# A minibinder against a streptococcal bS18 acetyltransferase

## The starting design

The target was the ribosomal protein bS18-alanine N-acetyltransferase of Streptococcus, and the binder was a 64-residue miniprotein. All structures and outcomes described here were computed, with predicted complexes judged at their interface, and none was measured.

Target sequence: MKMTTLRESDMDYSQEIFSLLTDVYNQSPWTLQQIERDMKLAHTEYLYLIENQKLLGFLAVQDLAGELEITQIAVRKDYQGQGLANQLMNTLSSRSEPVFLEVRESNKAARGLYEKFGFKKVGLRKKYYQNPVEDAVLMAREGQLG

Starting binder sequence: MTPYEREALRQARELRRQYSEAIEESSSSRNREILLSMYRRRLERILAFPAMGDPAPQLGANSV

The two are predicted to dock like this:
Amino acid sequence: MKMTTLRESDMDYSQEIFSLLTDVYNQSPWTLQQIERDMKLAHTEYLYLIENQKLLGFLAVQDLAGELEITQIAVRKDYQGQGLANQLMNTLSSRSEPVFLEVRESNKAARGLYEKFGFKKVGLRKKYYQNPVEDAVLMAREGQLG
Amino acid sequence: MTPYEREALRQARELRRQYSEAIEESSSSRNREILLSMYRRRLERILAFPAMGDPAPQLGANSV
């Protein structure tokens, strides 16, 4: 298996992200305009898995006041099941900040991944998700300085 | 008020309702602090970037 590059990039990958999210979800949960605006936020970081100039996956993290939030993580369908999501999540293992996320209650695979990386449920956001309506589980990985 | 700003206000009200409920249901003061921090971050994003709204993270990667 060829080694993929995990990096921040000076190239604009907004269209590739939109295409990847469309591949994964059959319809991107964020519009291209939403992705473009998120990438322009000064406190937002995008990390990419790239192979032969093709975007295979990405992680979007928002850094506010010493706390991090995972806003998106996705891997192309054809490349799932190969540990790429673990590689993306592992980039946060060197960070000491608290990290937060929200996930569909029914998404057992994603919740299992987050628990592997030290996230725990802290609350529930009722009926947050649509199509279908579903609760969001609020999860946090606490800061690692103690 | 633009349509984006009107929608952002609607989402901010719903956000406050949802997090107030989550905080009230929590028996842990530590979890309540975490929830309040999450609420403030979400609210800041909604208000600072109205076209984004409060989009739900979708994590479609399977690591199995």

The binder had two helices and a long C-terminal tail. Helix 1 lay against the target's Arg125 and Lys126. Helix 2 crossed the target's strands, setting Ile34, Leu35 and Met38 on a hydrophobic patch formed by the target's Phe100, Val122, Leu138 and Ala140. Farther along, the binder's Arg41, Arg42 and Arg45 all paired with the target's Glu69. The tail ran past the target's Trp30, Tyr128 and Tyr25.

Each design was built from and compared with the template, meaning the best design up to that point.

## The helices and the target's strands

M38Q changed a helix 2 methionine that packed against the target's Phe100 and Leu138. Think of it as a predicted downgrade to binding. The glutamine kept Phe100 but lost Leu138, as did the binder's Leu35, and the binder's Tyr19 and Asp54 lost hydrogen bonds to the target. A polar amide probably suited this greasy patch less well than methionine did. The template stayed as it was.

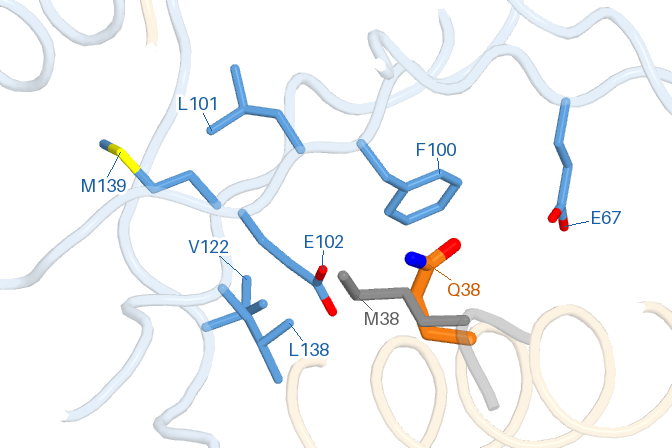
M38Q is shown near the target's Phe100, Val122 and Leu138, with the old side chain gray, the new one orange and target residues blue. Each close-up shows one of several predicted models, with close polar atoms joined by dashes; the description keeps to bonds found in a majority of the models.

R41M replaced a helix 2 arginine that formed a salt bridge with the target's Glu69, packed on Leu64 and Glu67, and hydrogen-bonded to the backbone of Gln62, Leu64 and Glu67. Swapping it in left the binder a stronger predicted binder of the target, and this design became the template. Methionine gave up the polar bonds but packed against the target's Leu64, Glu67, Leu68, Glu69 and Phe100. The binder's Ser37 and Glu44 gained packing too, while its Arg45 switched from the target's Glu69 to Asp38. Despite the nearby acids, the site seemed to reward a flexible nonpolar chain, which is cheaper to bury than a charge.

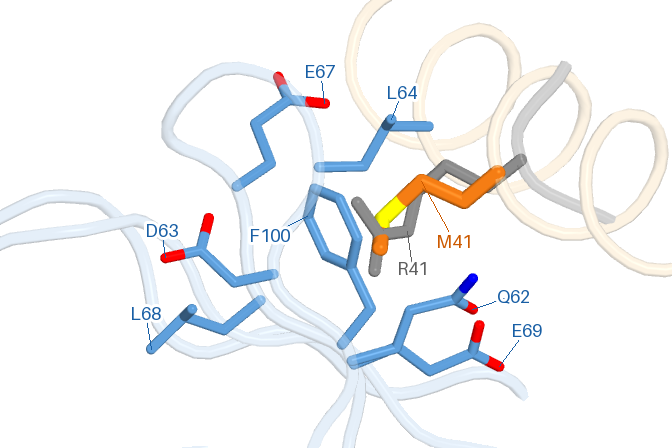
R41M is shown among the target's Gln62, Leu64, Glu67, Leu68, Glu69 and Phe100.

Y4F removed the hydroxyl from a helix 1 tyrosine that had no steady contact with the target. This form was predicted to perform on a par with the template and was not kept. Phenylalanine made no lasting contact either, so the hydroxyl probably had no role at the interface.

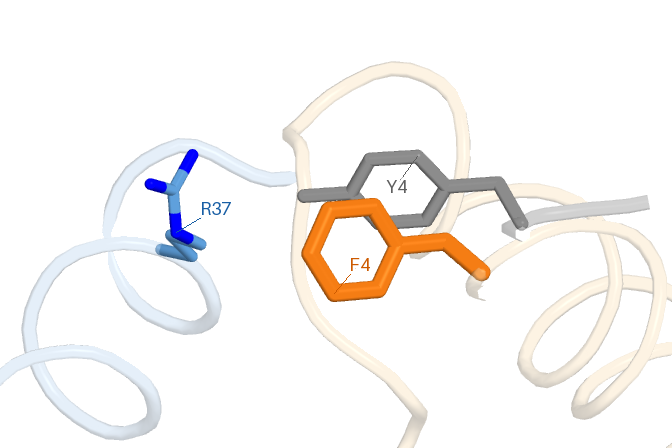
Y4F is shown with the target's Arg37.

R45I took away the helix 2 arginine now paired with the target's Asp38. For this variant, modelled binding persisted about unchanged, and the template was retained. Isoleucine packed on the target's Gln62, Leu64 and Glu69, while the binder's Glu44 lost its hold on Leu64. The new packing may simply have offset the lost salt bridge.

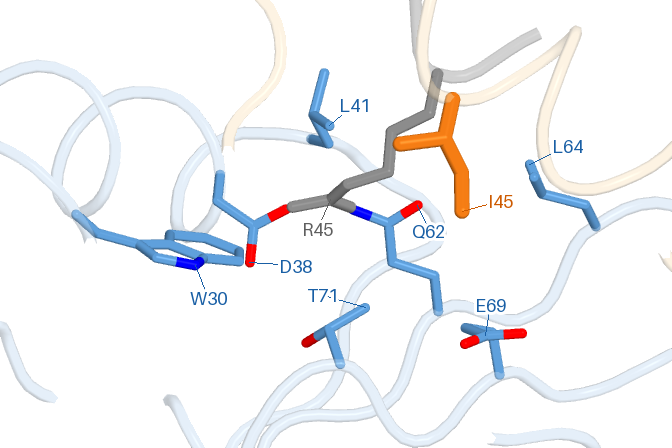
R45I is shown near the target's Asp38, Gln62, Leu64 and Glu69.

## The edges of the interface and the tail

Y19E+V64W altered two distant sites. In helix 1, Tyr19 hydrogen-bonded to the target's Glu102 and packed on Arg125 and Leu138, while the binder's terminal Val64 rested on the target's Leu113. After these substitutions, the binder was predicted to bind more loosely, and both were dropped. Glu19 only grazed the target's Arg125, and the binder's Gln18 lost its hydrogen bond to that residue. Trp64 kept the target's Leu113 and added Ala109. Losing the tyrosine's packing and bringing an acid near the target's Glu102 was a plausible cause, although neither substitution was tested alone.

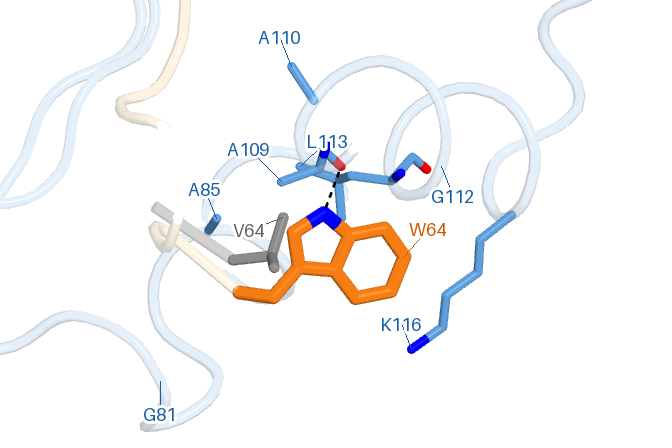
V64W is shown beside the target's Ala109, Ala110 and Leu113.

F49L changed a phenylalanine at the end of helix 2 that lay against the target's Arg37 and Leu41. It is best thought of as a neutral substitution for predicted binding, and it was not carried forward. Leucine held on to Leu41 alone, suggesting that the ring's contact with Arg37 contributed little.

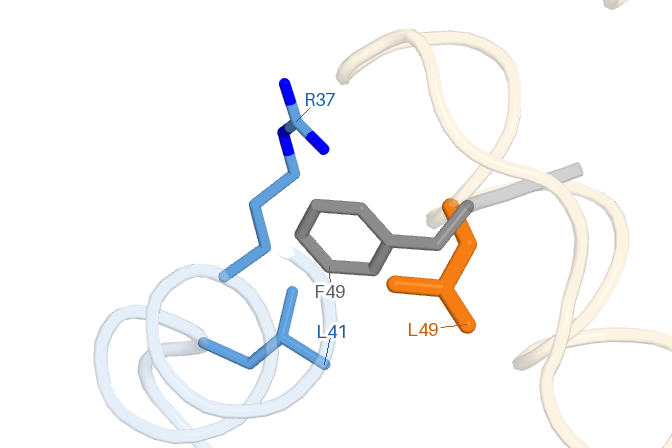
F49L is shown with the target's Arg37 and Leu41.

N62T replaced a tail asparagine that only brushed the target's Gln80. The swap was expected to leave an equally good binder, so the template stood. Threonine sat in a different spot, packing on the target's Ile73, Ala110 and Tyr114, hydrogen-bonding to Tyr114, and bonding through its backbone to Tyr25 and Asn107. The contacts did not explain the lack of gain, though a mobile tail may have traded one placement for a comparable one.

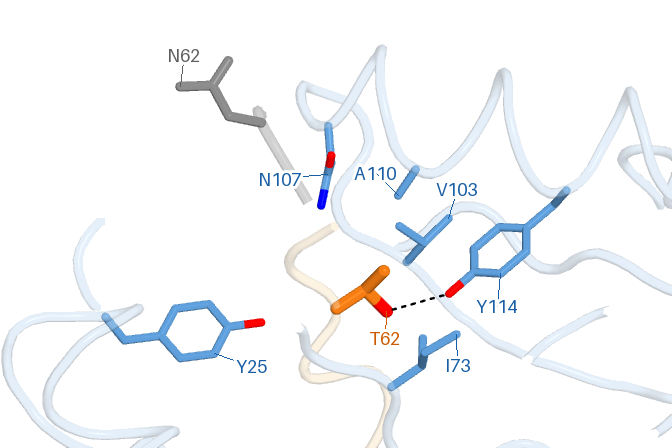
N62T is shown near the target's Tyr25, Ile73, Asn107, Ala110 and Tyr114, with the old binder laid onto the new pose.

Q18R+A51S changed a helix 1 glutamine that packed on and hydrogen-bonded to the target's Arg125, along with a loop alanine that skimmed the target's Arg37. This form performed worse than the template in the prediction and was set aside. Arg18 still packed on Arg125 but bonded to the backbone of the target's Lys126 instead, and the binder's Glu21 stopped packing on that lysine. Ser51 had no steady partner. Added positive charge beside two basic target residues may have been the trouble, but the serine could not be ruled out.

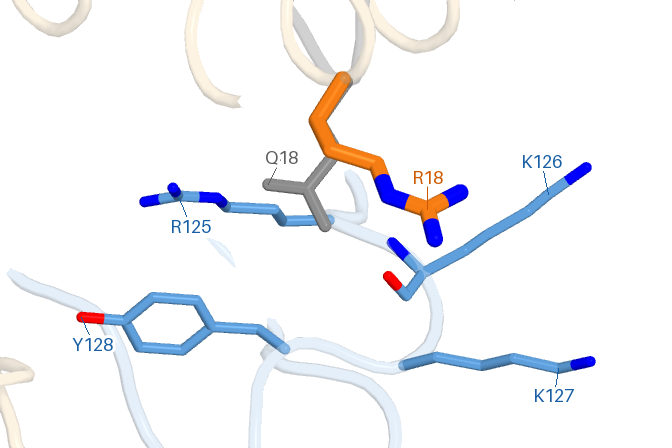
Q18R is shown beside the target's Arg125, Lys126 and Tyr128.

A22V enlarged a helix 1 alanine that made slight contact with the target's Leu124. For this variant, predicted binding held about level, and the template did not change. Valine packed on the target's Gly123, but the binder's Gln18, Glu21 and Leu35 lost packing on Arg125, Lys126 and Leu138, respectively. The extra bulk perhaps nudged the helices away enough to cancel its benefit.

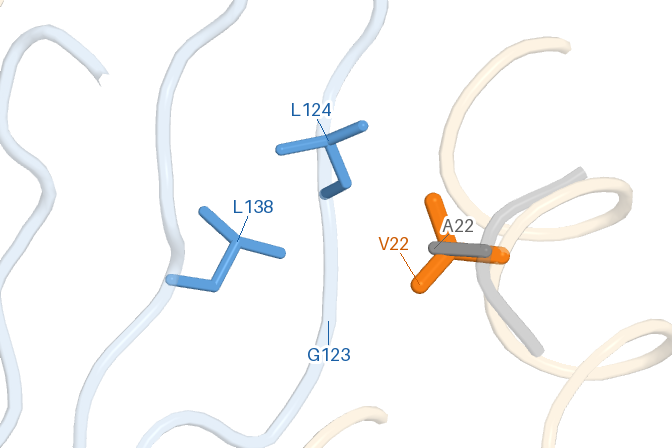
A22V is shown with the target's Gly123, Leu124 and Leu138.

S63N replaced a tail serine that rested on the target's Gln80. Afterwards, the binder was expected to bind much as before, and the substitution was not adopted. Asparagine packed on the target's Val24 and Tyr25 and made backbone hydrogen bonds to Tyr25 and Val75. As with N62T, the tail seemed to have found another placement of similar worth.

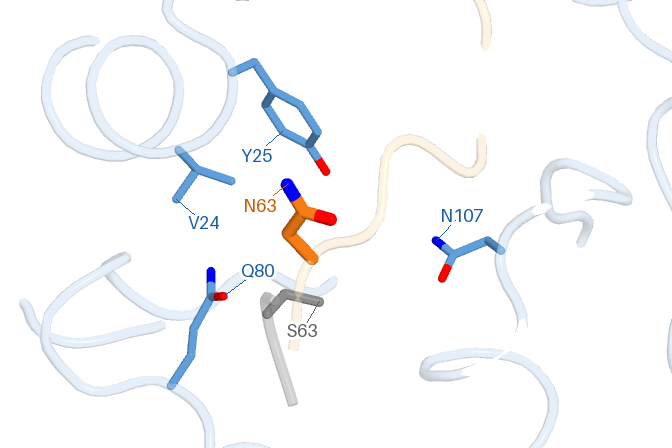
S63N is shown near the target's Val24, Tyr25 and Gln80, with the old binder laid onto the new pose.

## Around the target's Glu102 and Arg125

R42K changed a helix 2 arginine that formed salt bridges with the target's Glu69 and Glu102 and hydrogen-bonded to Tyr128, but also sat close to the like-charged Arg125. Think of this one as neutral for computed binding, with the template left in place. Lysine kept both salt bridges and exchanged the Tyr128 bond for packing on Glu102. It was just as positive and still near Arg125, so the balance of attraction and repulsion probably changed little.

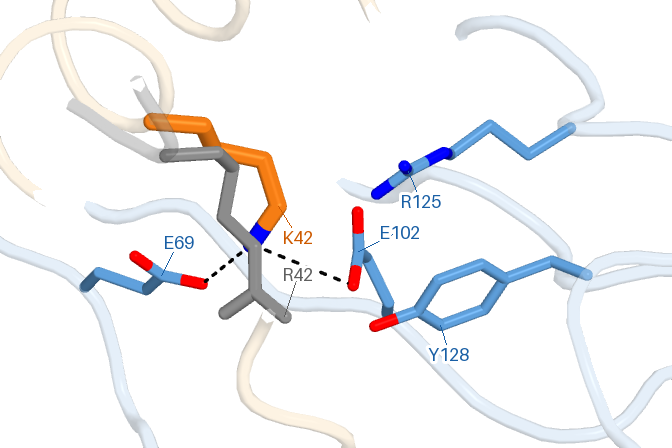
R42K is shown among the target's Glu69, Glu102, Arg125 and Tyr128.

D54P removed a loop aspartate that formed a salt bridge with the target's Arg125. Swapping in proline gave an equally good binder in the model, and it was not retained. The proline only lightly touched the target's Trp30 and Tyr128. Either the salt bridge was worth little or a stiffer loop made up for it.

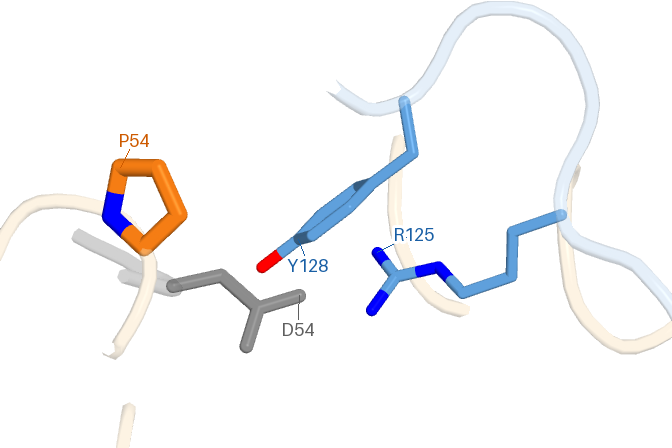
D54P is shown with the target's Arg125 and Tyr128.

Y19K+L59M combined changes in helix 1 and the tail. The binder's Tyr19 bonded to the target's Glu102 and packed on Arg125 and Leu138. Its Leu59 packed on the target's Ile73 and Tyr114, with backbone hydrogen bonds to Tyr25 and Asn107. This form was predicted to perform far worse than the template and was discarded. The complex could not be modelled with confidence, so there were no new contacts to read. Both designs that replaced Tyr19, with opposite charges, fared worse, which hinted that its ring mattered, but each carried a second substitution.

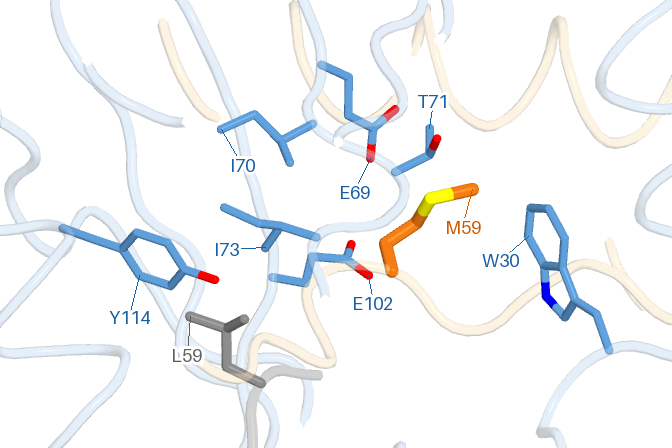
L59M is shown near the target's Thr71, Ile73, Glu102 and Tyr114, with the variant laid onto the earlier design's pose.

R42N+R45H replaced two helix 2 arginines. Arg42 bridged the target's Glu69 and Glu102 and bonded to Tyr128 while lying near Arg125, and Arg45 paired with the target's Asp38. For this variant, predicted binding improved, and it became the template. Asn42 hydrogen-bonded to the target's Glu102 and Arg125, and His45 to Gln62. In the tail, Leu59 gained packing on the target's Glu69. An uncharged amide can donate to an acid and accept from an arginine, so it may have relieved a repulsion that lysine had preserved. The credit nevertheless belonged to the pair, since neither was tried alone.

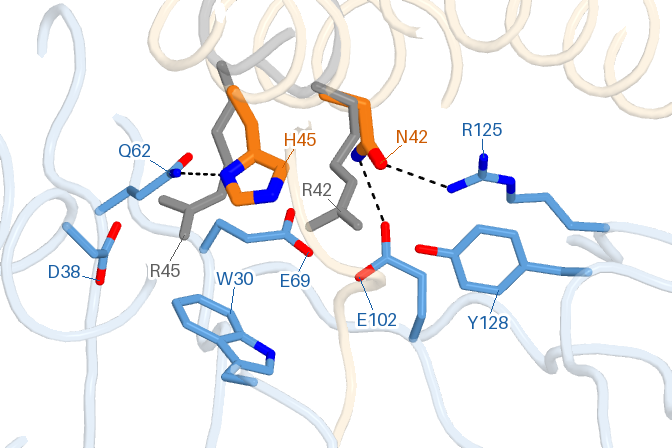
R42N+R45H is shown among the target's Asp38, Gln62, Glu69, Glu102 and Arg125.

## The loop beside the target's Gln34 and Arg37

P55V changed a loop proline whose backbone hydrogen-bonded to the target's Gln34. After this substitution, the binder was predicted to bind far more tightly, and the design became the template. Valine made the same backbone bond, so its own contacts did not account for the gain. Elsewhere, the binder's Met41 gained a backbone bond to the target's Gln62, and its Ser63 bonded to the target's Tyr25 through the side chain instead of the backbone. Removing proline's ring may have freed the loop and let the tail settle better.

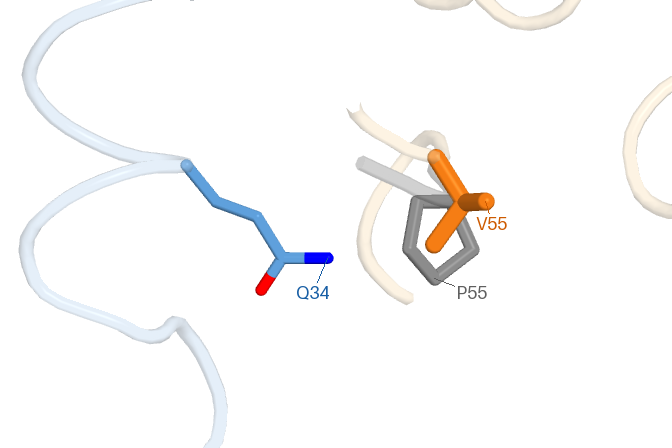
P55V is shown with the target's Gln34.

D54R reversed the charge of the loop aspartate, which in this template packed on the target's Arg37. Think of it as a downgrade to predicted binding, and one that was not kept. The arginine packed on the target's Gln33 instead. The binder's Met41, Asn42 and His45 lost hydrogen bonds to the target's Gln62, Glu69 and Asp38, respectively, although His45 gained one to Gln62. Since uncharged proline had been tolerated here in an earlier template, a long positive side chain near the target's Arg37 seemed a likelier cause than the loss of the acid.

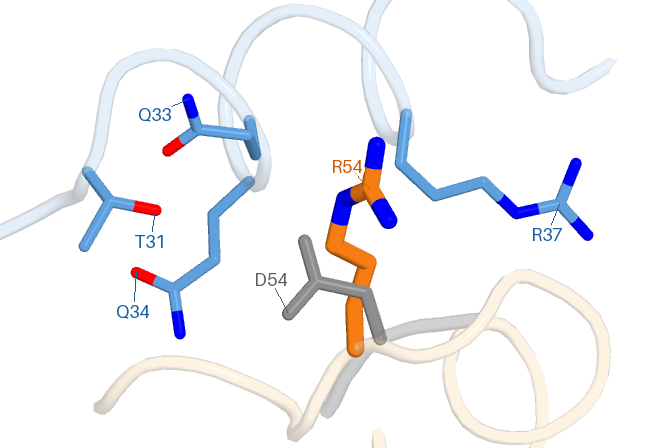
D54R is shown near the target's Thr31, Gln33, Gln34 and Arg37.

## The resulting complex

The best design overall carried R41M+R42N+R45H+P55V. It was predicted to bind far better than the starting design, with a confidently modelled interface.

Final binder sequence: MTPYEREALRQARELRRQYSEAIEESSSSRNREILLSMYRMNLEHILAFPAMGDVAPQLGANSV

The helices kept their main anchors, but the tail had shifted along the target. The binder's Leu59 now packed on the target's Glu69, Thr71 and Glu102, its Gly60, Ala61 and Ser63 made backbone-to-backbone bonds with the target's Thr71, Glu102 and Val75, and its Val64 nestled against the target's Ile73, Ala85, Ala110 and Leu113.

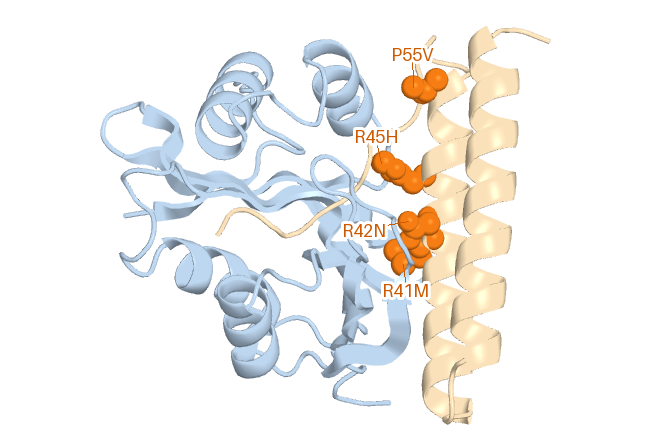
The whole final complex is shown with the target pale blue, the binder pale orange and the side chains that differ from the start as orange spheres.

## What the target wants

The predictions favored a nonpolar face on helix 2, with the binder's Ile34, Leu35 and Met38 covering the target's patch around Phe100, Val122 and Leu138, and methionine at 41 reaching Leu68 and Phe100. At binder positions 42 and 45, they preferred asparagine and histidine together over two arginines, despite the acidic surroundings. On helix 1, they supported keeping Gln18 and the aromatic Tyr19 against the target's Arg125, although that evidence came from paired substitutions. In the loop, they strongly favored valine over proline at 55.

The predictions argued against glutamine at binder position 38 and arginine at 54 and, less certainly, against charged side chains at 18 and 19. The single substitutions tried at 4, 22, 49, 62 and 63 made little computed difference, even where they added contacts.